# Mutations in a minibinder against C-type lectin domain family 2 member A

The target is C-type lectin domain family 2 member A from Rhinolophus ferrumequinum.

Target sequence: MECSGEWIGVREKCFYFSDDTRNWTASKRVCSSQGSELAHIDTQEDMEFLKKHTGTKMHWIGLSRKPGESWKWTNGTTFNAWFEITGDGSFAFLNADGVYSSRGFVDIKWICSKPRF

Starting binder sequence: MKLKKMKKEILDDYKKYIKKNGLEKELEENIKKLKKAKTMEELITYMDSFSIKSQYVKKAKKKKKKKQ

In silico complex, binder last:
Amino acid sequence: MECSGEWIGVREKCFYFSDDTRNWTASKRVCSSQGSELAHIDTQEDMEFLKKHTGTKMHWIGLSRKPGESWKWTNGTTFNAWFEITGDGSFAFLNADGVYSSRGFVDIKWICSKPRF
Amino acid sequence: MKLKKMKKEILDDYKKYIKKNGLEKELEENIKKLKKAKTMEELITYMDSFSIKSQYVKKAKKKKKKKQ
Repeated sequence: MECSGEWIGVREKCFYFSDDTRNWTASKRVCSSQGSELAHIDTQEDMEFLKKHTGTKMHWIGLSRKPGESWKWTNGTTFNAWFEITGDGSFAFLNADGVYSSRGFVDIKWICSKPRF
Repeated sequence: MKLKKMKKEILDDYKKYIKKNGLEKELEENIKKLKKAKTMEELITYMDSFSIKSQYVKKAKKKKKKKQ
């Protein structure tokens, strides 16, 4: 099945890039309402595409952590640290420079992902 | 310089927001801090603080209007 509408296919996933801005928790809820999750990034190819497509605009992705704990994807799996997340925050976002963290309150764009097939 | 460009865009957006909502006095210090950010981490911290403060101030203004 191909990605429909405004969803963009990259390998095994469809990604949606928001036009609107929301905090992390609200962004997660929007992705869930679309039958998806905040972006789950499995491969370097996916990462490079997302960095290129976001440009300088900050976008929430599907990583969060409790203080002092490992990062987890929104589906509950532990992030294996295959890319760096800069900062002391509990919620991750991405732009062309890389992945950063914040306290989750900023209103920025977000990316959703879902399986392509 | 990506930081300078990002900071300018954020400041422009935030200044429009405070003017539209009549929050110039309440968020003046938050704007000053945003201008001083010299690292991405500082910018993110001040953006978080701005979002928190603006929600609080808007809520307080709404309560005062309903009381009158």

All structures and outcomes described here are computed predictions that have not been checked by experiment.

## 1. E41I and S51N

The first candidate combines E41I and S51N, and is predicted to be severely damaging relative to the starting design, which serves as the initial reference. Both positions lie on binder helix 3. In the reference, Glu41 only grazes target Thr86, while Ser51 rests against target Phe105 and hydrogen-bonds to its backbone. The candidate cannot be placed reliably on the target. The larger asparagine may not fit beside Phe105, but its effect cannot be separated from that of Ile41.

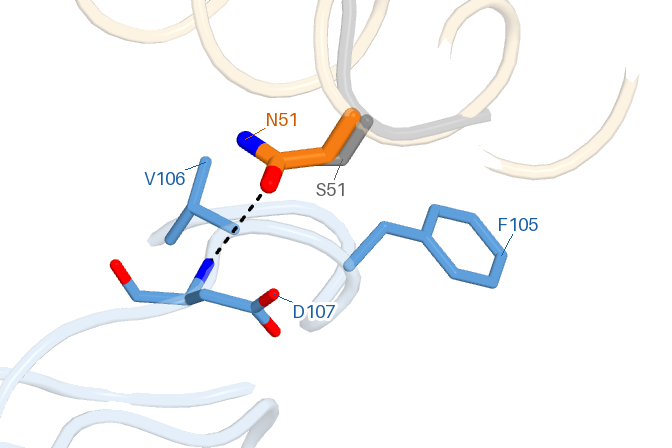
S51N beside target Phe105, Val106 and Asp107, with the old side chain in gray, the new one in orange and target residues in blue. In every panel, a dashed line is a polar contact in that particular model; the description keeps to bonds found in a majority of the models.

## 2. I44P

I44P is predicted to be highly damaging. Binder Ile44, on helix 3, lies against Phe93, Tyr100 and Ser102 in the target's strands, and the proline variant has no dependable binding pose. Proline lacks the backbone NH needed for helical hydrogen bonding, so it probably distorts the helix as well as changing the fit against this largely aromatic patch.

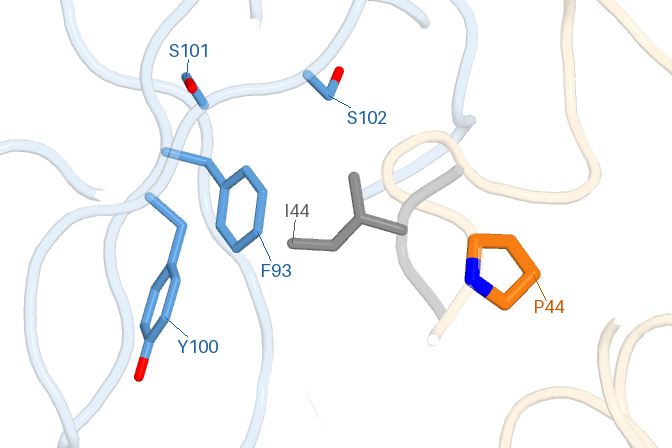
I44P, overlaid on the reference pose, with target Phe93, Tyr100 and Ser102.

## 3. E9K

The charge reversal E9K, on binder helix 1, is predicted to be very damaging. Glu9 forms a salt bridge with target Lys57, and with lysine in its place no convincing complex emerges. The likely cause is that an attractive pair gives way to neighboring positive charges.

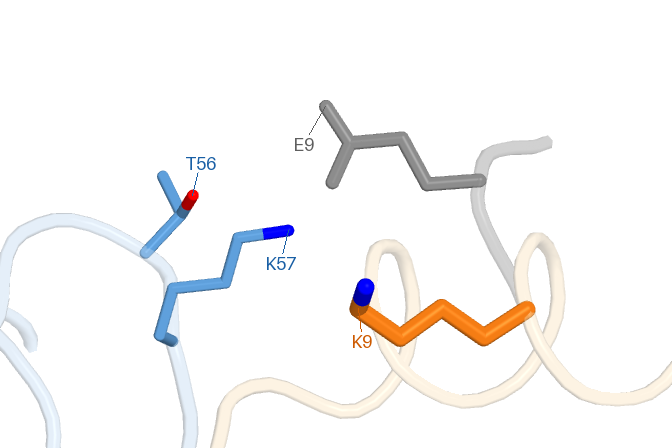
E9K, superimposed on the reference pose, near target Thr56 and Lys57.

## 4. E9R and D48M

Together, E9R and D48M are predicted to be severely damaging. In the reference, binder Glu9 pairs with target Lys57. Binder Asp48, on helix 3, hydrogen-bonds to the backbone of Arg103, Phe105 and Val106 in a target loop. The candidate's placement is uncertain. Arginine would be expected to repel Lys57, and methionine cannot reproduce a carboxylate's hydrogen bonds, so either mutation could be responsible.

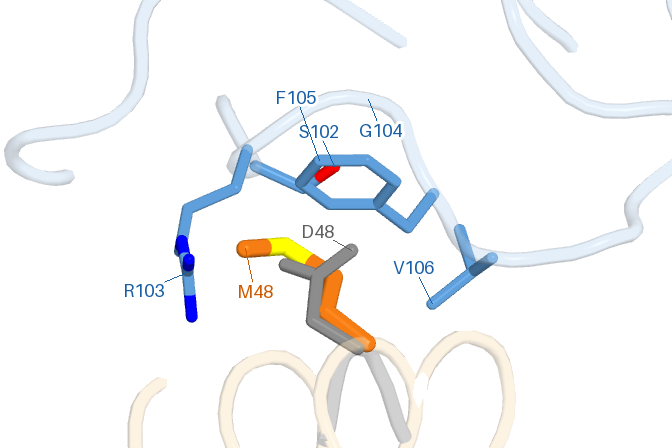
D48M, laid over the reference pose, with target residues Ser102 to Val106.

## 5. K2M and I10Q

This candidate carries K2M and I10Q on helix 1, a pair predicted to be strongly damaging. Binder Lys2 only brushes target Asp97, whereas Met2 lies against Thr56, Ala96 and Asp97. Gln10 loses the marginal contact that Ile10 has with target Met58. Elsewhere, binder Lys5 reaches target Thr56, and binder Asp48 gains a hydrogen bond to target Ser102 but loses its packing against Val106.

These contacts do not readily explain so large a setback. Replacing a hydrophobic isoleucine might unsettle the binder's own fold, though neither mutation is tested alone.

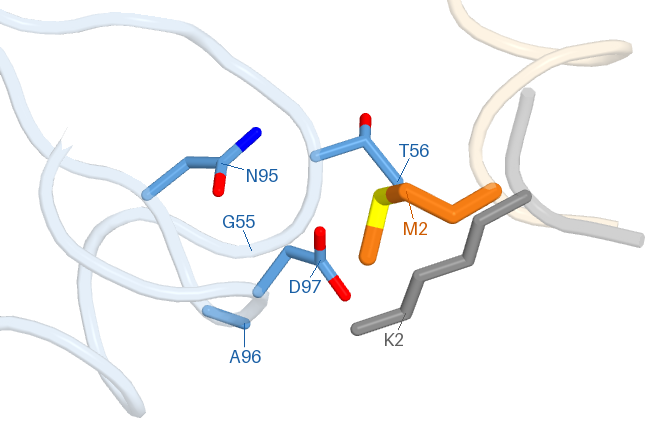
K2M with the surrounding target residues, including Thr56, Ala96 and Asp97.

## 6. E41P and I44F

Pairing E41P with I44F is predicted to be damaging. Binder Phe44 keeps the contacts with target Phe93 and Tyr100 but trades Ser102 for Met58. Pro41 gives up a faint contact with target Thr86, and binder Met40 comes away from Tyr100. Binder Asp48 adds a hydrogen bond to Ser102 and packing against target Phe105. The bulkier ring, the proline or both may change how helix 3 sits on the strands.

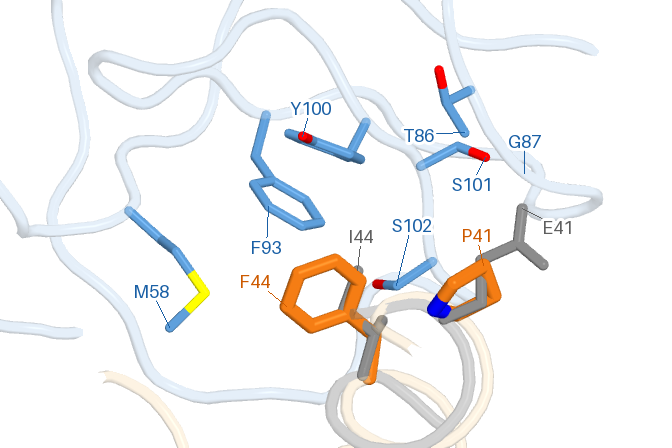
I44F and E41P with target residues including Met58, Thr86, Phe93 and Tyr100.

## 7. D48E

D48E, which keeps the charge and adds a methylene group, is predicted to be highly damaging. Binder Asp48 hydrogen-bonds to the backbone of target Arg103, Phe105 and Val106, while the glutamate variant finds no reliable pose. Negative charge alone therefore seems insufficient. Hydrogen bonds depend on distance and angle, and the longer side chain probably puts its carboxylate out of position.

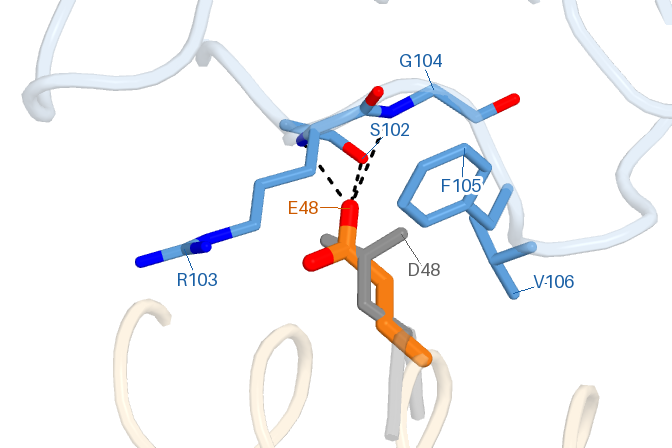
D48E beside target Ser102, Arg103, Gly104, Phe105 and Val106.

## 8. K2V and I44H

The combination of K2V and I44H is predicted to be very damaging. No trustworthy pose shows what replaces the light contact of binder Lys2 with target Asp97, or the packing of binder Ile44 against target Phe93, Tyr100 and Ser102. A polar histidine ring may fit poorly where a compact, branched side chain sits, although Val2 could contribute too.

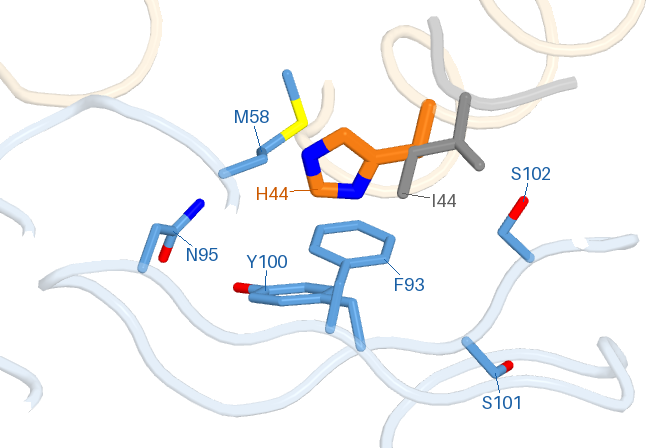
I44H among target residues including Met58, Phe93, Tyr100 and Ser102.

## 9. S51A

S51A is predicted to be tolerated, with essentially no change, and is not carried forward. Binder Ala51 still touches target Phe105 but cannot make the serine's hydrogen bond to its backbone. Meanwhile, binder Met40 gains contact with target Met58, and binder Asp48 gains a hydrogen bond to target Ser102. The hydroxyl appears dispensable, or else these adjustments make up for it.

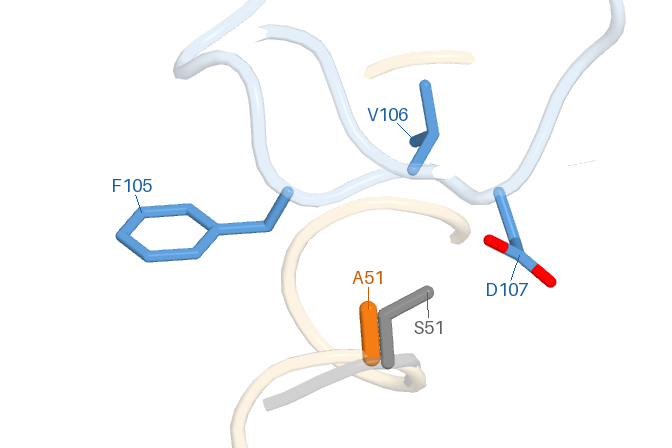
S51A next to target Phe105, Val106 and Asp107.

## 10. D48N

On its own, D48N is predicted to be severely damaging. Asparagine is about the size of binder Asp48, yet the candidate has no well-defined position on the target. The mutation removes the charge and turns an acceptor oxygen into a donor NH2, which probably suits the backbone of target Arg103, Phe105 and Val106 poorly. Taken with D48E, this suggests that the loop needs both the charge and the length of aspartate.

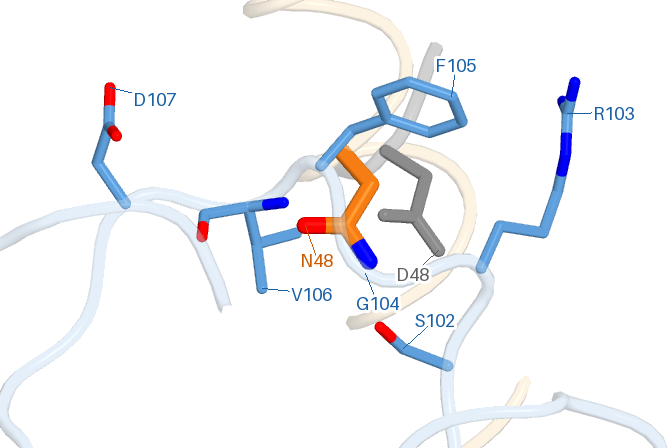
D48N, placed on the reference pose, with target residues Ser102 to Asp107.

## 11. I44W

Introducing I44W is predicted to be strongly damaging. Binder Ile44 nestles against target Phe93, Tyr100 and Ser102, but no credible complex is obtained with tryptophan. An aromatic patch does not necessarily favor an aromatic partner, and here the indole is probably too large for the space between helix and strands.

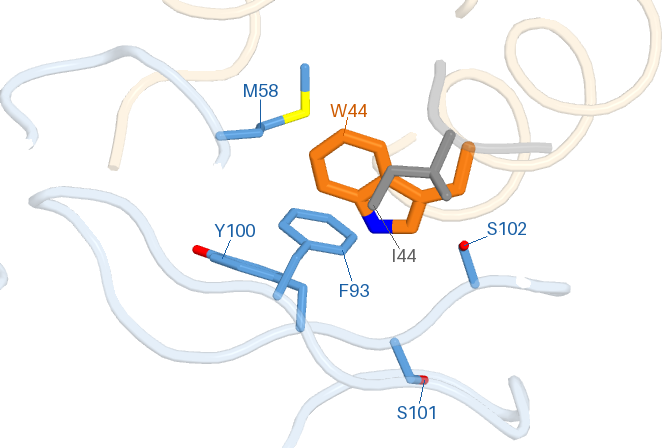
I44W facing target Met58, Phe93 and Tyr100 to Ser102.

## 12. M6V and I44V

M6V and I44V together are predicted to be highly damaging. In the reference, Met6 on binder helix 1 contacts target Met58, and binder Ile44 covers target Phe93, Tyr100 and Ser102. With both shortened, the binder's placement becomes unreliable. Reduced hydrophobic packing is a plausible cause, but the result does not show that Val44 would be harmful by itself.

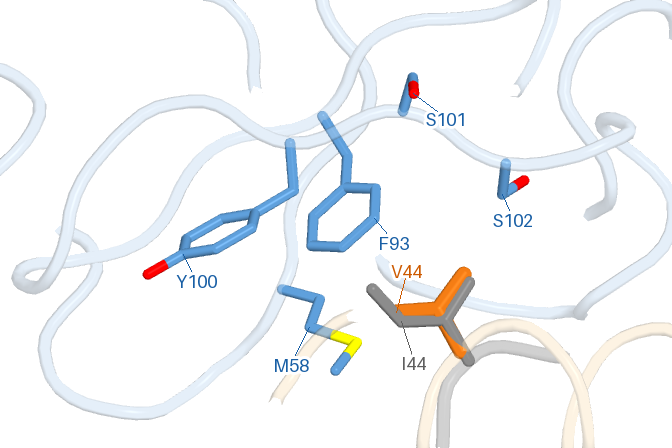
I44V with target Met58, Phe93, Tyr100, Ser101 and Ser102.

## 13. K2F

K2F is predicted to be advantageous, and this candidate becomes the reference. Where Lys2, at the start of binder helix 1, scarcely reaches target Asp97, Phe2 lies against the target loop residues Thr56, Ala96 and Asp97. Binder Lys5 also comes into contact with Thr56.

The broad, rigid ring probably seats this end of the helix better than a flexible lysine does. Met2 reaches the same residues in candidate 5, so the different outcomes may reflect side-chain shape or the accompanying I10Q.

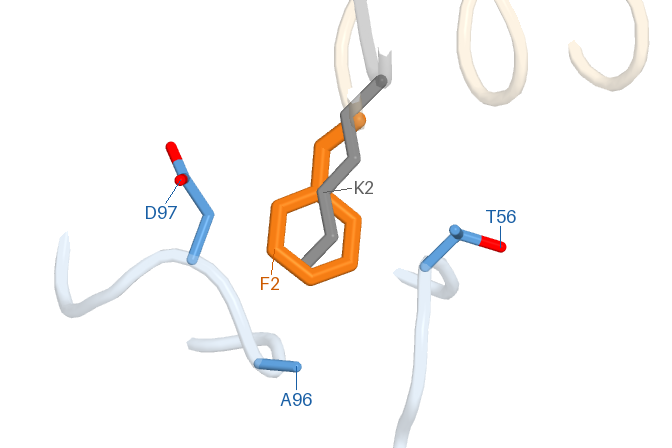
K2F beside target Thr56, Ala96 and Asp97.

## 14. E9R and M40F

Added to the reference that now carries Phe2, E9R and M40F are predicted to be very damaging. Binder Glu9 has a hydrogen bond to target Thr56 and a salt bridge with Lys57, whereas Arg9 merely lies against Lys57. On helix 3, Phe40 retains the contact of Met40 with target Tyr100 and adds Phe93. However, binder Ile44 loses Tyr100, binder Lys5 loses Thr56, and binder Glu41 ends up near the like-charged target Asp88.

Loss of the salt bridge fits the other results at position 9, although Phe40 may also crowd Ile44.

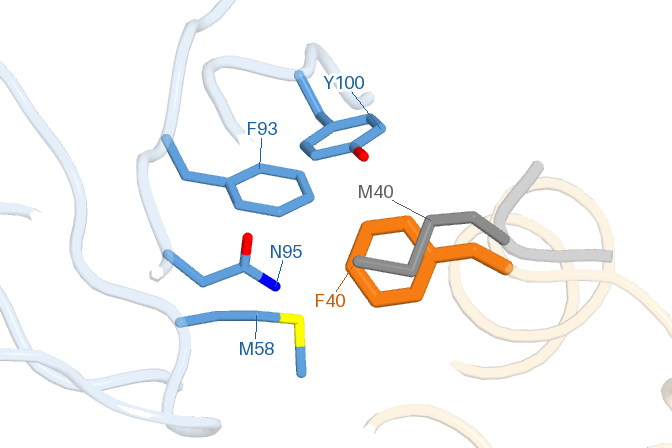
M40F with target Met58, Phe93, Asn95 and Tyr100.

## 15. M6V

As a single mutation to the reference, M6V is predicted to be severely damaging. Binder Met6 spans target Thr56 and Met58, while Val6 reaches only Thr56. Binder Ile10 gains contact with Met58, apparently without compensating. In this sequence context, valine's shorter reach or its lower preference for helices may be costly.

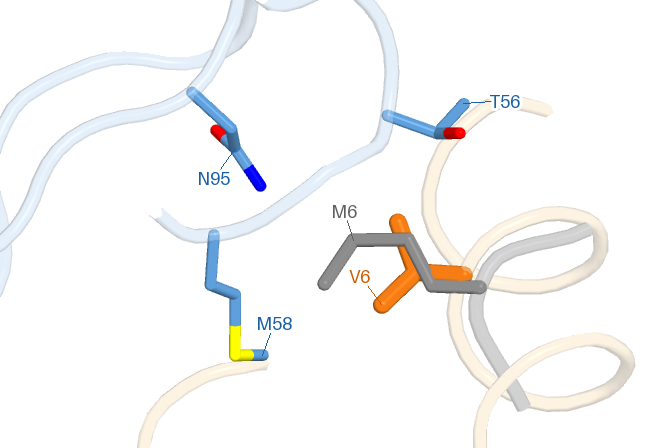
M6V near target Thr56, Met58 and Asn95.

## 16. M6V and S51A

Combining M6V with S51A is predicted to be advantageous, and both mutations join Phe2 in the new reference. Binder Val6 again keeps target Thr56 and loses Met58. Binder Ala51 stays against target Phe105 without the backbone hydrogen bond, and binder Glu41 now makes steady contact with target Thr86.

The contacts do not explain the reversal from candidate 15, which differs only at position 51. S51A alone makes little difference to the starting design, so the benefit appears to depend on the combination. One possibility is that alanine, which favors helices, steadies helix 3 in an arrangement that suits Val6.

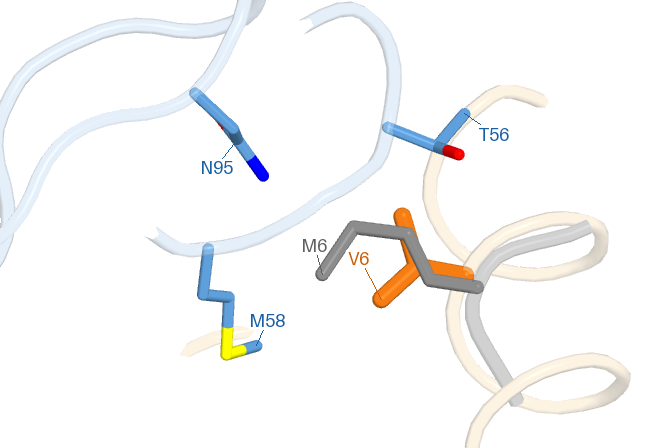
M6V in the candidate that also carries S51A, with target Thr56, Met58 and Asn95.

## 17. D48W

D48W is predicted to be strongly damaging. In the reference, binder Asp48 hydrogen-bonds to target Ser102 and to the backbone of Arg103, Phe105 and Val106. The tryptophan variant cannot be positioned with any certainty. Its large ring presumably obstructs the loop while offering no substitute for the carboxylate.

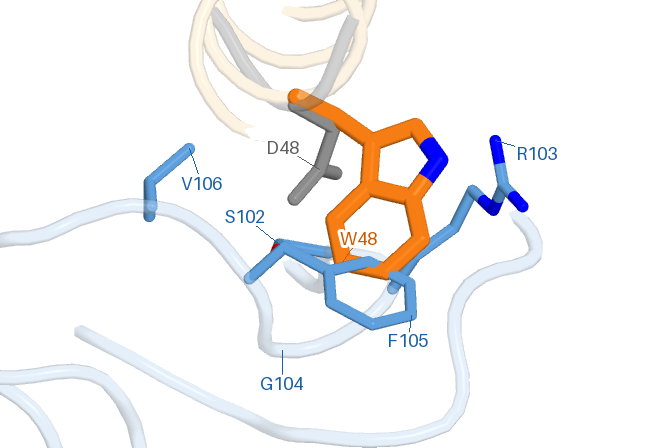
D48W, overlaid on the reference pose, with target residues Ser102 to Val106.

## 18. E26Q and I44T

The pair E26Q and I44T is predicted to be tolerated, with no clear gain or loss, so the reference is unchanged. Position 26, on binder helix 2, has no lasting contact with the target as either residue. Binder Thr44 keeps target Phe93 and Ser102 but loses Tyr100. Threonine branches at the beta carbon as isoleucine does, which suggests that compact shape may matter more here than hydrophobicity alone, although an offsetting effect of Gln26 cannot be excluded.

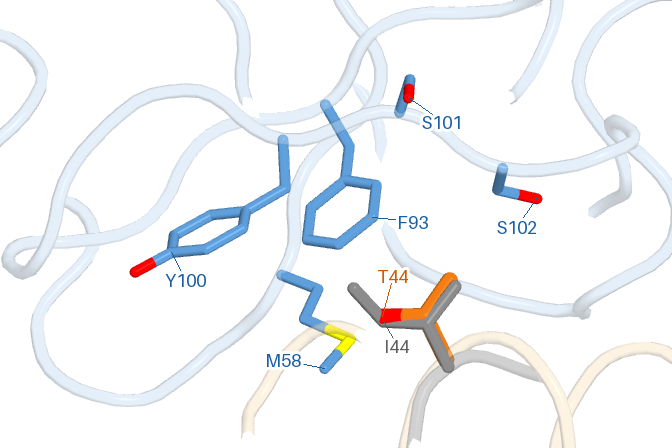
I44T with target residues including Met58, Phe93, Tyr100 and Ser102.

## The resulting design and what the target favors

The best design overall is candidate 16, which carries K2F, M6V and S51A. It is predicted to be far better than the starting design, and its interface is modelled with confidence.

Final binder sequence: MFLKKVKKEILDDYKKYIKKNGLEKELEENIKKLKKAKTMEELITYMDSFAIKSQYVKKAKKKKKKKQ

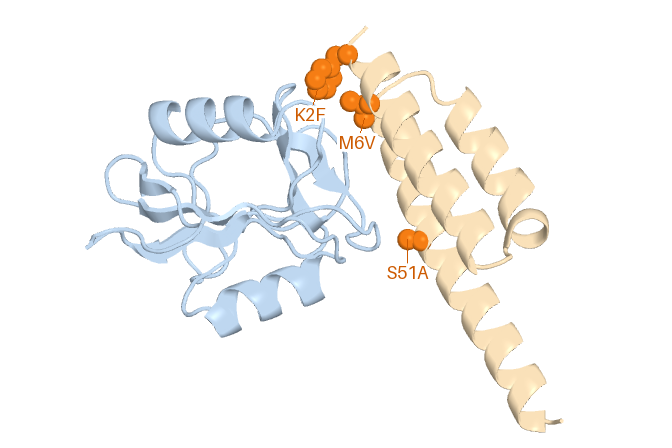
The whole final complex, with the target in pale blue, the binder in pale orange and the side chains changed by K2F, M6V and S51A as orange spheres.

On binder helix 3, the predictions most clearly favor aspartate at position 48, where it meets target Ser102 and the backbone of the Arg103 to Val106 loop. Position 44 suits a compact, branched side chain against the target's strands, with isoleucine retained and threonine apparently tolerated. Around these, binder Met40 contacts target Tyr100, Glu41 contacts target Thr86, and Met47 contacts target Met58 and Val106. Binder Ile52 and a small residue at position 51 lie against target Phe105. Met47 and Ile52 are never varied, so their preferences are untested.

On helix 1, the predictions favor phenylalanine at position 2, against target Thr56 and Asn95 to Asp97, and glutamate at position 9, paired with target Lys57 and hydrogen-bonded to Thr56. Binder Lys5 and a hydrophobic residue at position 6 also rest on Thr56, with Val6 favored only alongside Ala51.

The predictions argue against replacing binder Asp48, even with glutamate or asparagine, against a positive charge at position 9, and against proline or bulky rings at position 44.